# Varying a nanobody against a putative pyridoxamine 5'-phosphate oxidase domain

The target is a protein containing a putative pyridoxamine 5'-phosphate oxidase domain.

Target sequence: MSLGDDKYLLLTTFRRNGTPVPTPVWAVRRGGTIYAWSAADAGKVKRIRNNADVTIAPCDFRGNPTGDSAPARAKVLDERASEEARHLIGRKYGLVGKITLLGSRIRRGRTGTVGIEITET

Starting nanobody: EVQLLESGGGEVQPGGSLRLSCAASGFTLSTTLMSWYRQAPGKQREWVSHIEESDNIGYAESVKGRFTISRDNAKNTLYLQMSSLRAEDTAVYYCARVLEIDGIPHDVWGQGTLVTVKP

A model of the two together, with the target as the first chain:
């Protein structure tokens, strides 16, 4: 399996001073690119905008890595690309994914979540 | 059940060296990102260094070249070798497994070990 094919991805983002913040995310691989989904106001989104250099690893639902980490670059997607990422997430995670995306849209609105594009470096 | 226990702190003169140890129980520390933090009196806790399961390592700028993070997987123990110590390194040092899920911290912290660098 390639990174992003597992059920969960551990996405580690960094603060300005280098502090690592690992967080498990839903992610889907499409071709050579990984797409994750996040609340737009999440700390990981702010950290990515400040520092696009991240690491990724496969993990379990508790965030315990299940394989080696790899360096990557992350980019917060615009509205159109975020909608495509949400669609891919909904397809991968089935009914639970679709319900979660719908609930989030009701609670937060369309622009209250964003996609994150991740490319291994 | 998951615990971290630091040791190795003490008093040292400027320019001196200490090695801190952090014994982990209830999980295998080589499979997760492990970090050292410190908190000086009256200051916020600050990140010092980390090591990932892949052996990728980071250091805060203030300690680069003076501190070395490592681990011994057989002993399930994390280390911080501190050299060229300065008065500003005086702090309580903590090892930690830091994790954030849905904006909520799921950290494991040790109790800390005091390092005092005397003037």
């Amino acid at each position: 399996m390639s990174l992003g094919d597992d059920k969960y991805l551990l996405l580690t983002t960094f603060r300005r001073n280098g502090t690592p913040v690992p967080t498990p995310v839903w992610a889907v691989r499409r071709g050579g690119t990984i797409y994750a989904w996040s609340a737009a106001d999440a700390g990981k989104v702010k950290r990515i905008r400040n520092n696009a250099d991240v690491t990724i690893a496969p993990c379990d639902f508790r965030g315990n890595p299940t394989g080696d980490s790899a360096p990557a670059r992350a980019k917060v997607l615009d509205e159109r690309a975020s909608e495509e990422a949400r669609h891919l997430i909904g397809r991968k995670y089935g009914l639970v994914g679709k319900i979660t995306l719908l609930g989030s849209r009701i609670r937060r609105g369309r622009t209250g979540t964003v996609g994150i594009e991740i490319t291994e470096t | 059940e998951v615990q971290l226990l630091e040791s190795g702190g003490g008093e040292v003169q400027p320019g001196g060296s200490l090695r801190l140890s952090c014994a982990a129980s209830g999980f295998t520390l080589s499979t997760t990102l492990m970090s050292w933090y410190r908190q000086a009196p009256g200051k916020q806790r600050e990140w010092v260094s980390h090591i990932e399961e892949s052996d990728n390592i980071g250091y805060a700028e203030s300690v680069k070249g003076r501190f070395t993070i490592s681990r011994d997987n057989a002993k399930n123990t994390l280390y911080l070798q501190m050299s060229s110590l300065r008065a500003e390194d005086t702090a309580v040092y903590y090892c930690a497994r830091v994790l954030e899920i849905d904006g909520i911290p799921h950290d494991v912290w040790g109790q800390g070990t005091l390092v005092t660098v005397k003037p």

The site on the target includes strand residues F14, G18 to P24, T55 and P71, the loop from R62 to S69, and helix residue R47. Numbering runs sequentially along each chain, without an antibody scheme. All structures and binding effects here are predicted, not measured.

Every substitution is in the binder, and each variant is compared with the reference, the best design so far.

## T31->R

T31 in CDR1 grazes target P65. Does arginine help or hurt predicted binding?

It helps, and R31 joins the reference. It only brushes target P65 and G67, so contacts leave the gain unexplained.

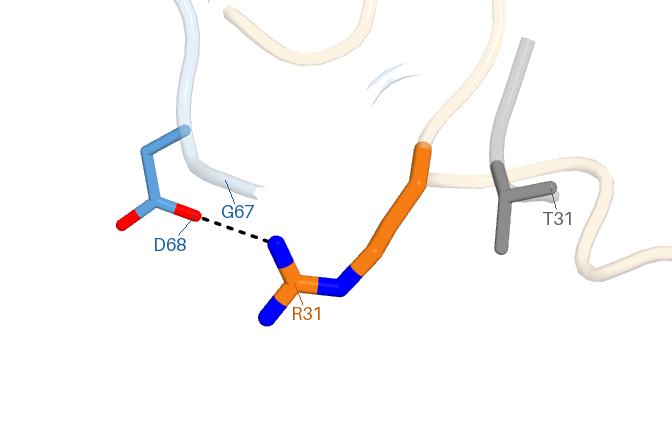
T31->R beside target G67 and D68, with the old side chain gray, the new one orange and target residues blue. Only one of the repeated predictions is pictured each time, with dashes for its possible hydrogen bonds; the discussion ignores those that don't recur across predictions.

## N56->D/R97->Q

N56 in CDR2 skims target F14 and T55, and R97 in CDR3 skims target N64. Does this pair strengthen the hold?

No, predicted binding gets far weaker. No reliable pose emerges, and such light contacts do not explain why.

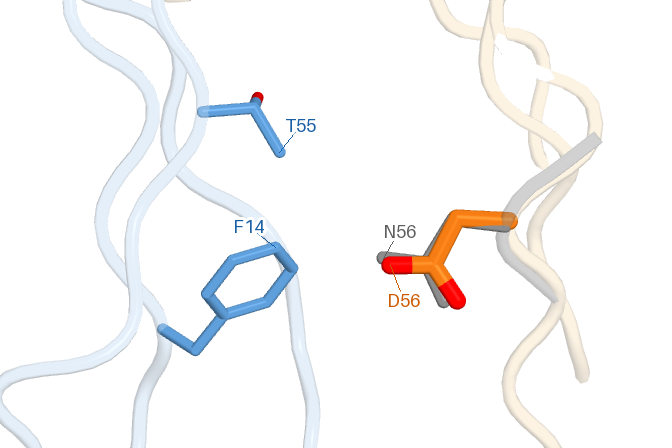
N56->D laid onto the reference pose, near target F14 and T55.

## I101->M

I101 in CDR3 rests against target P24. Is modelled binding up, down or flat with methionine?

Sharply down, with no dependable pose. A long, flexible chain may fit the proline ring less well than a compact, branched one.

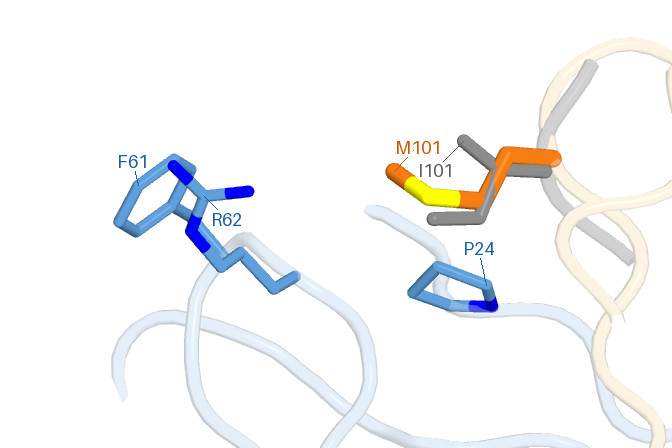
I101->M near target P24, F61 and R62.

## H50->W

H50 in CDR2 lies against target F14 and P20. Might tryptophan reduce the hold?

Yes, the predicted hold is greatly reduced. The binder's placement becomes uncertain, perhaps because the double ring crowds this spot.

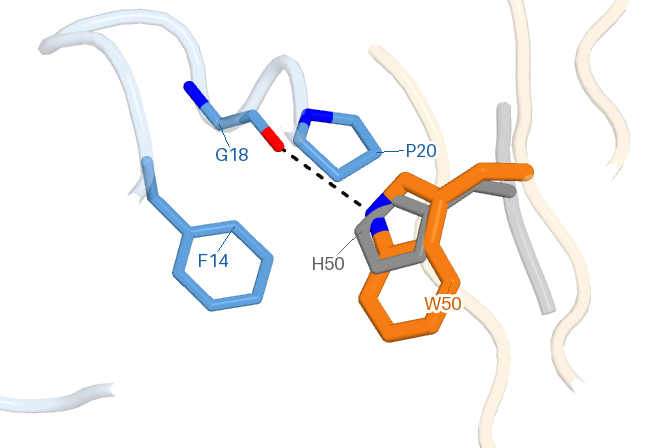
H50->W near target F14, G18 and P20.

## L99->Y/E100->T

In CDR3, L99 contacts target G63. E100 leans on target V21, hydrogen-bonds through its backbone to target P22 and T23, and forms a salt bridge with target R47. Does replacing both hurt or help?

It hurts badly in the prediction, leaving no convincing pose. Threonine cannot keep the salt bridge, though tyrosine's bulk could also matter.

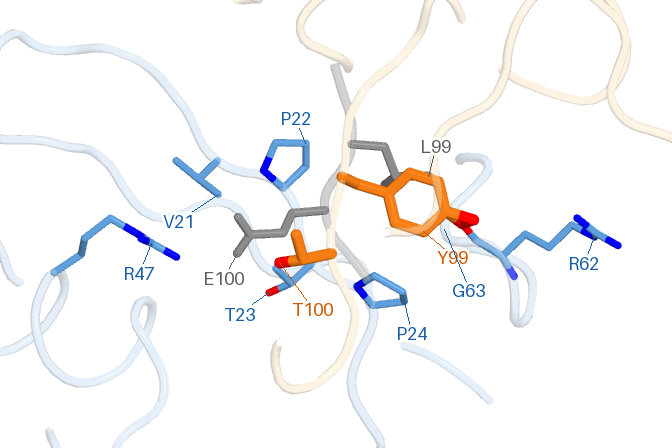
L99->Y/E100->T near target V21 to P24, R47, R62 and G63.

## H50->I

Does isoleucine strengthen binding where H50 meets target F14 and P20?

No, computed binding is much weaker, and the pose is unresolved. A hydrophobic side chain alone seems unable to replace the flat, polar ring.

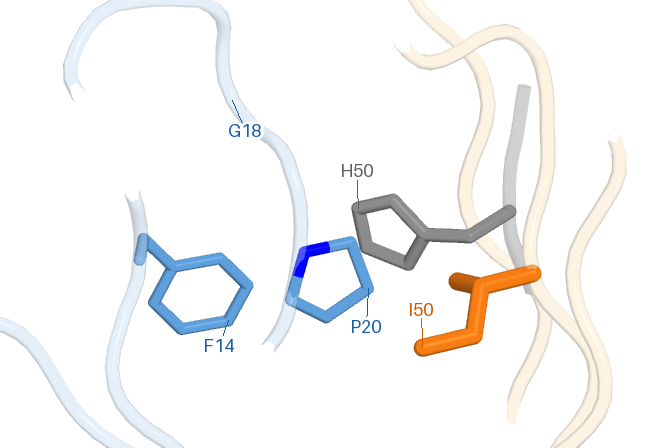
H50->I near target F14, G18 and P20.

## E100->F

E100 runs along target V21 to T23 and pairs with target R47. With phenylalanine, is binding up, down or flat?

Predicted binding is far down, without a trustworthy pose. Phenylalanine offers the same backbone groups but no charge, suggesting that the salt bridge matters or the ring does not fit.

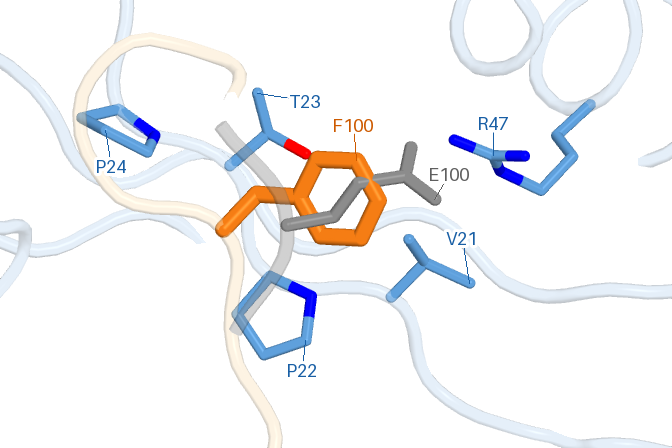
E100->F laid onto the reference pose, near target V21 to P24 and R47.

## L33->I/I101->Y

L33 in CDR1 sits against target P20, and I101 against target P24. Could this pair loosen the hold?

Yes, the modelled hold drops steeply, and no clear pose remains. Either altered branching or added bulk may spoil the fit to the prolines.

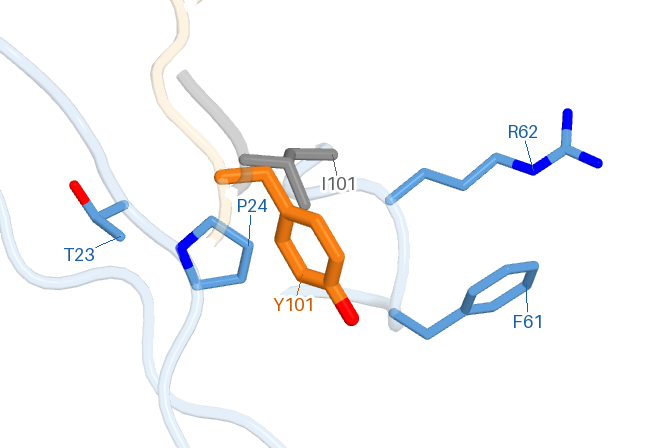
I101->Y near target T23, P24, F61 and R62.

## E53->H

E53 in CDR2 hydrogen-bonds to target S69 and presses against target D68, another negative residue. Does histidine hurt or help?

It helps predicted binding, and H53 is carried forward. It contacts target P65 and S69 and hydrogen-bonds to the backbone of target G67. Binder L33 also gains target P22, and binder I101 gains target R62. Relief of charge repulsion is a likely reason.

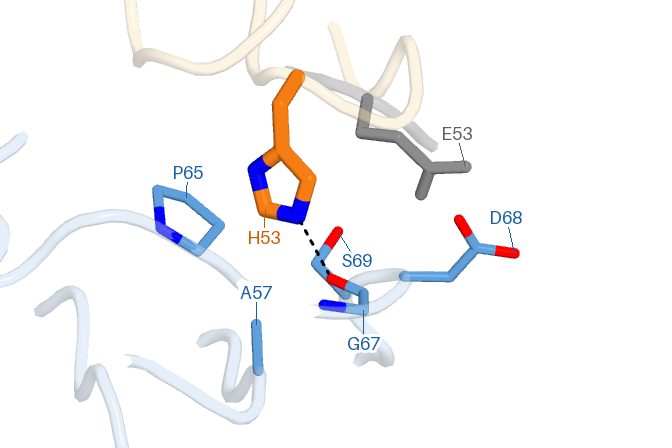
E53->H near target P65, G67, D68 and S69.

## H50->T/H53->N

H50 now contacts target P20, while H53 meets target P65, G67 and S69. Does replacing both histidines strengthen binding?

No, it is predicted to be far weaker, with no settled pose. The earlier variants make losing H50 the likelier cause, but neither substitution is isolated.

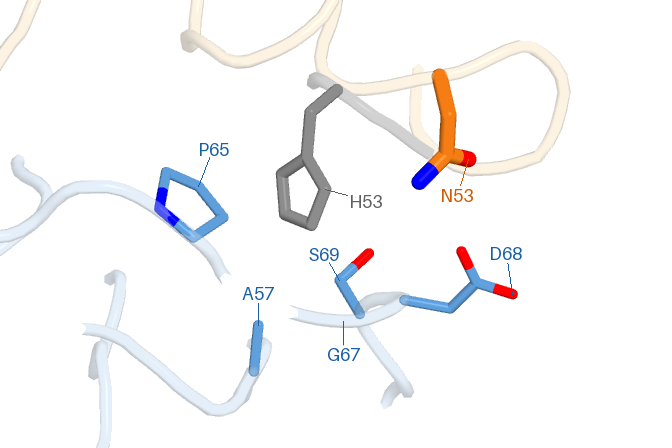
H53->N laid onto the reference pose, near target P65, G67, D68 and S69.

## S35->W/V98->E

S35 in CDR1 just reaches target P20, and V98 in CDR3 rests on target P22. Is binding up, down or flat after this pair?

Computed binding is far down, and the binder cannot be placed reliably. Tryptophan may crowd the interface, or glutamate may bury an unpaired charge.

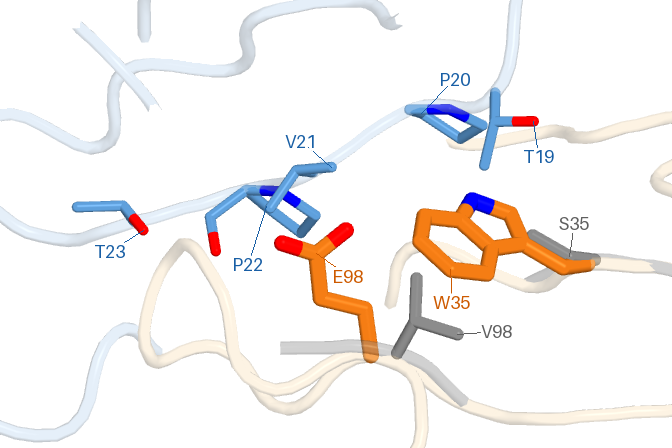
S35->W/V98->E laid onto the reference pose, near target T19 to T23.

## N56->H

N56 lightly touches target T55 and S69. Would histidine reduce the hold?

No, the predicted hold is about the same, so the reference stands. H56 hydrogen-bonds to target S69 while binder L33 loses target P22, changes that may cancel.

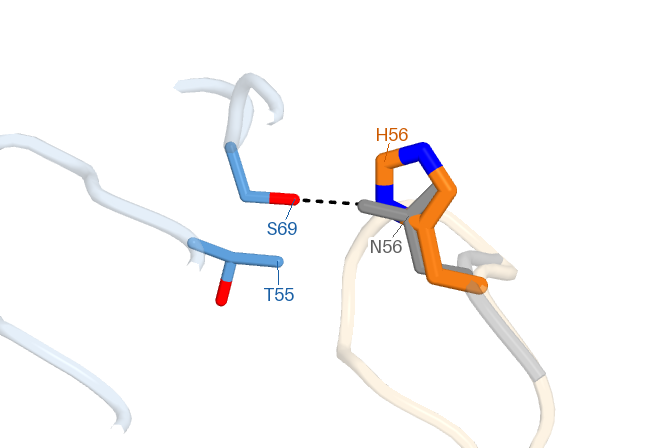
N56->H near target T55 and S69.

## N56->H/I101->V

N56 brushes target T55 and S69, and I101 contacts target P24 and R62. Does this pair hurt or help?

Neither, by prediction, and the reference is unchanged. H56 makes the same faint contacts, while V101 keeps only target P24. Valine, branched like isoleucine, apparently preserves the packing that counts.

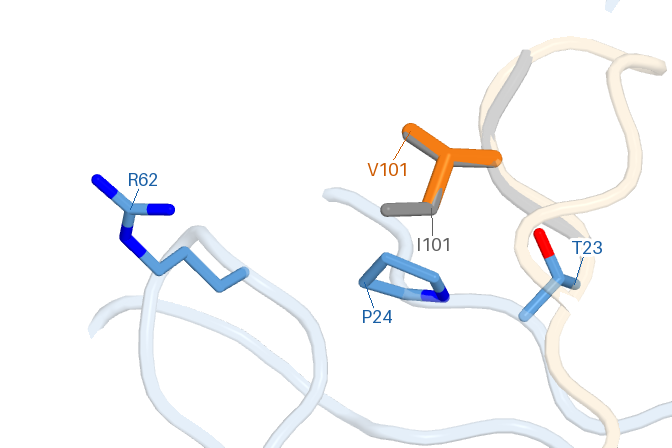
I101->V near target T23, P24 and R62.

## L33->Y/V98->F

L33 lies against target P20 and P22, sharing the latter with binder V98. Do aromatic rings here strengthen binding?

No, modelled binding becomes much weaker, with no credible pose. The space around these prolines may be too tight for one or both rings.

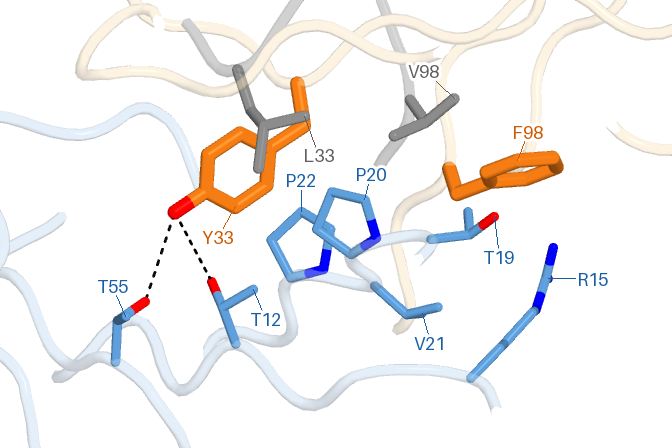
L33->Y/V98->F near target T12 and T19 to P22.

## T32->Y/H53->S

T32 in CDR1 has no consistent target contact, while H53 meets target P65, G67 and S69. Is binding up, down or flat?

Predicted binding is far up, and both substitutions enter the reference. Y32 lies against target N64 and P65, hydrogen-bonding to the former. S53 hydrogen-bonds to the backbone and side chain of target S69. Binder H50 regains target F14, and binder S54 adds a backbone hydrogen bond to target S69. The pair probably engages the loop more fully, though the credit cannot be divided.

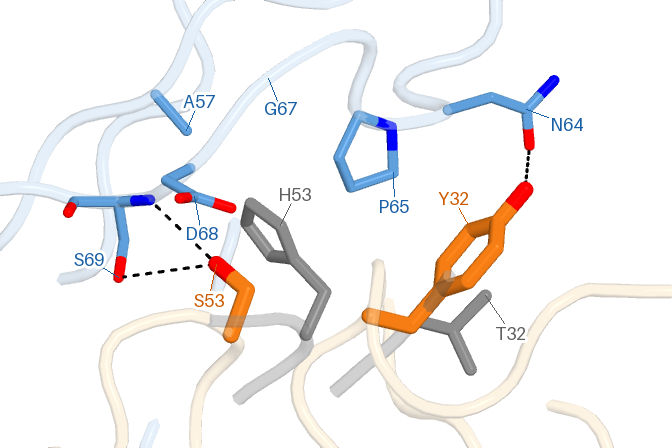
T32->Y/H53->S near target N64, P65 and G67 to S69.

## H50->I with Y32 and S53 present

In this reference, H50 contacts target F14 and P20. Might isoleucine reduce the hold here?

Yes, the computed hold again falls greatly, and the pose is uncertain. The added loop contacts apparently cannot make up for losing histidine.

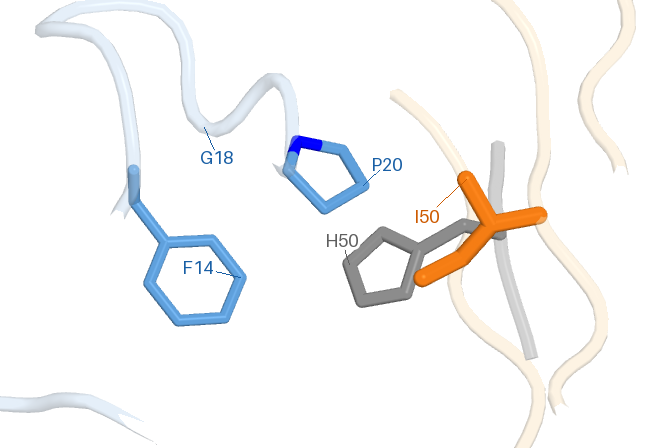
H50->I beside target F14, G18 and P20.

## R31->M/N56->R

R31 now rests on target P65, and N56 grazes target F14 and T55. Does this pair hurt or help?

It helps predicted binding, and both are kept. M31 contacts target T66, and R56 reaches target P71. Binder E52 gains a hydrogen bond to target S69, binder S53 and S54 each lose one, and binder I101 loses target R62. The new packing may outweigh those losses, but either substitution could be responsible.

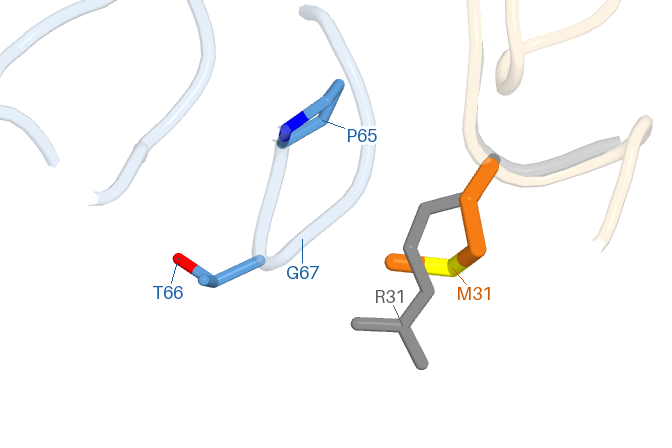
R31->M near target P65, T66 and G67.

## L33->G/I101->M

L33 contacts target P20, and I101 contacts target P24. Does this pair strengthen the hold?

No, predicted binding is far weaker, with no reliable pose. I101->M was already costly alone, and glycine probably leaves a gap over target P20.

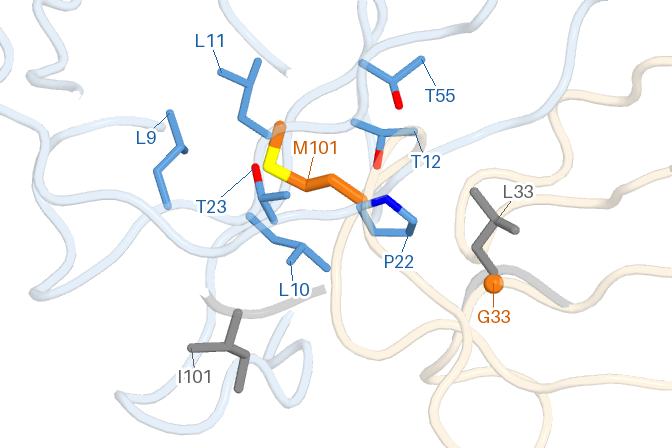
L33->G/I101->M laid onto the reference pose, near target L10, T12, P22 and T23.

## What this target wants

The best design carries T31->M/T32->Y/E53->S/N56->R. It is predicted to bind far better than the start, with a confidently modelled interface.

Final sequence: EVQLLESGGGEVQPGGSLRLSCAASGFTLSMYLMSWYRQAPGKQREWVSHIESSDRIGYAESVKGRFTISRDNAKNTLYLQMSSLRAEDTAVYYCARVLEIDGIPHDVWGQGTLVTVKP

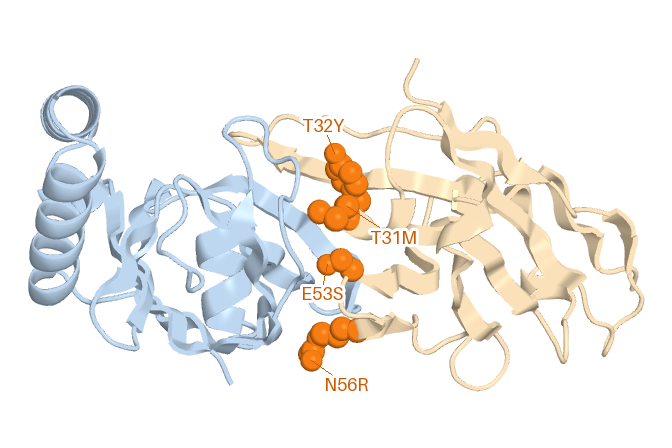
The final complex, with the target pale blue, the binder pale orange and side chains that differ from the start as orange spheres.

The predictions favor a close fit along the target's proline-rich strand. Aliphatic binder residues L33, V98, L99 and I101 cover target P20, P22 and P24, and valine appears acceptable at 101. Binder position 50 prefers histidine against target F14 and P20, and position 100 favors glutamate, pairing with the strand and target R47. Framework W47 covers target N17 to P20 but is never varied.

Near the target loop, the favored binder combination is tyrosine at 32, a small hydrogen-bonding residue at 53, and long side chains at 31 and 56. Binder E52 and S54 add hydrogen bonds to target S69.

The predictions argue against a negative charge beside target D68, replacing binder H50 or E100, and methionine at binder position 101. Extra bulk or charge against the strand's prolines also looks unfavorable, although that evidence comes mostly from paired substitutions.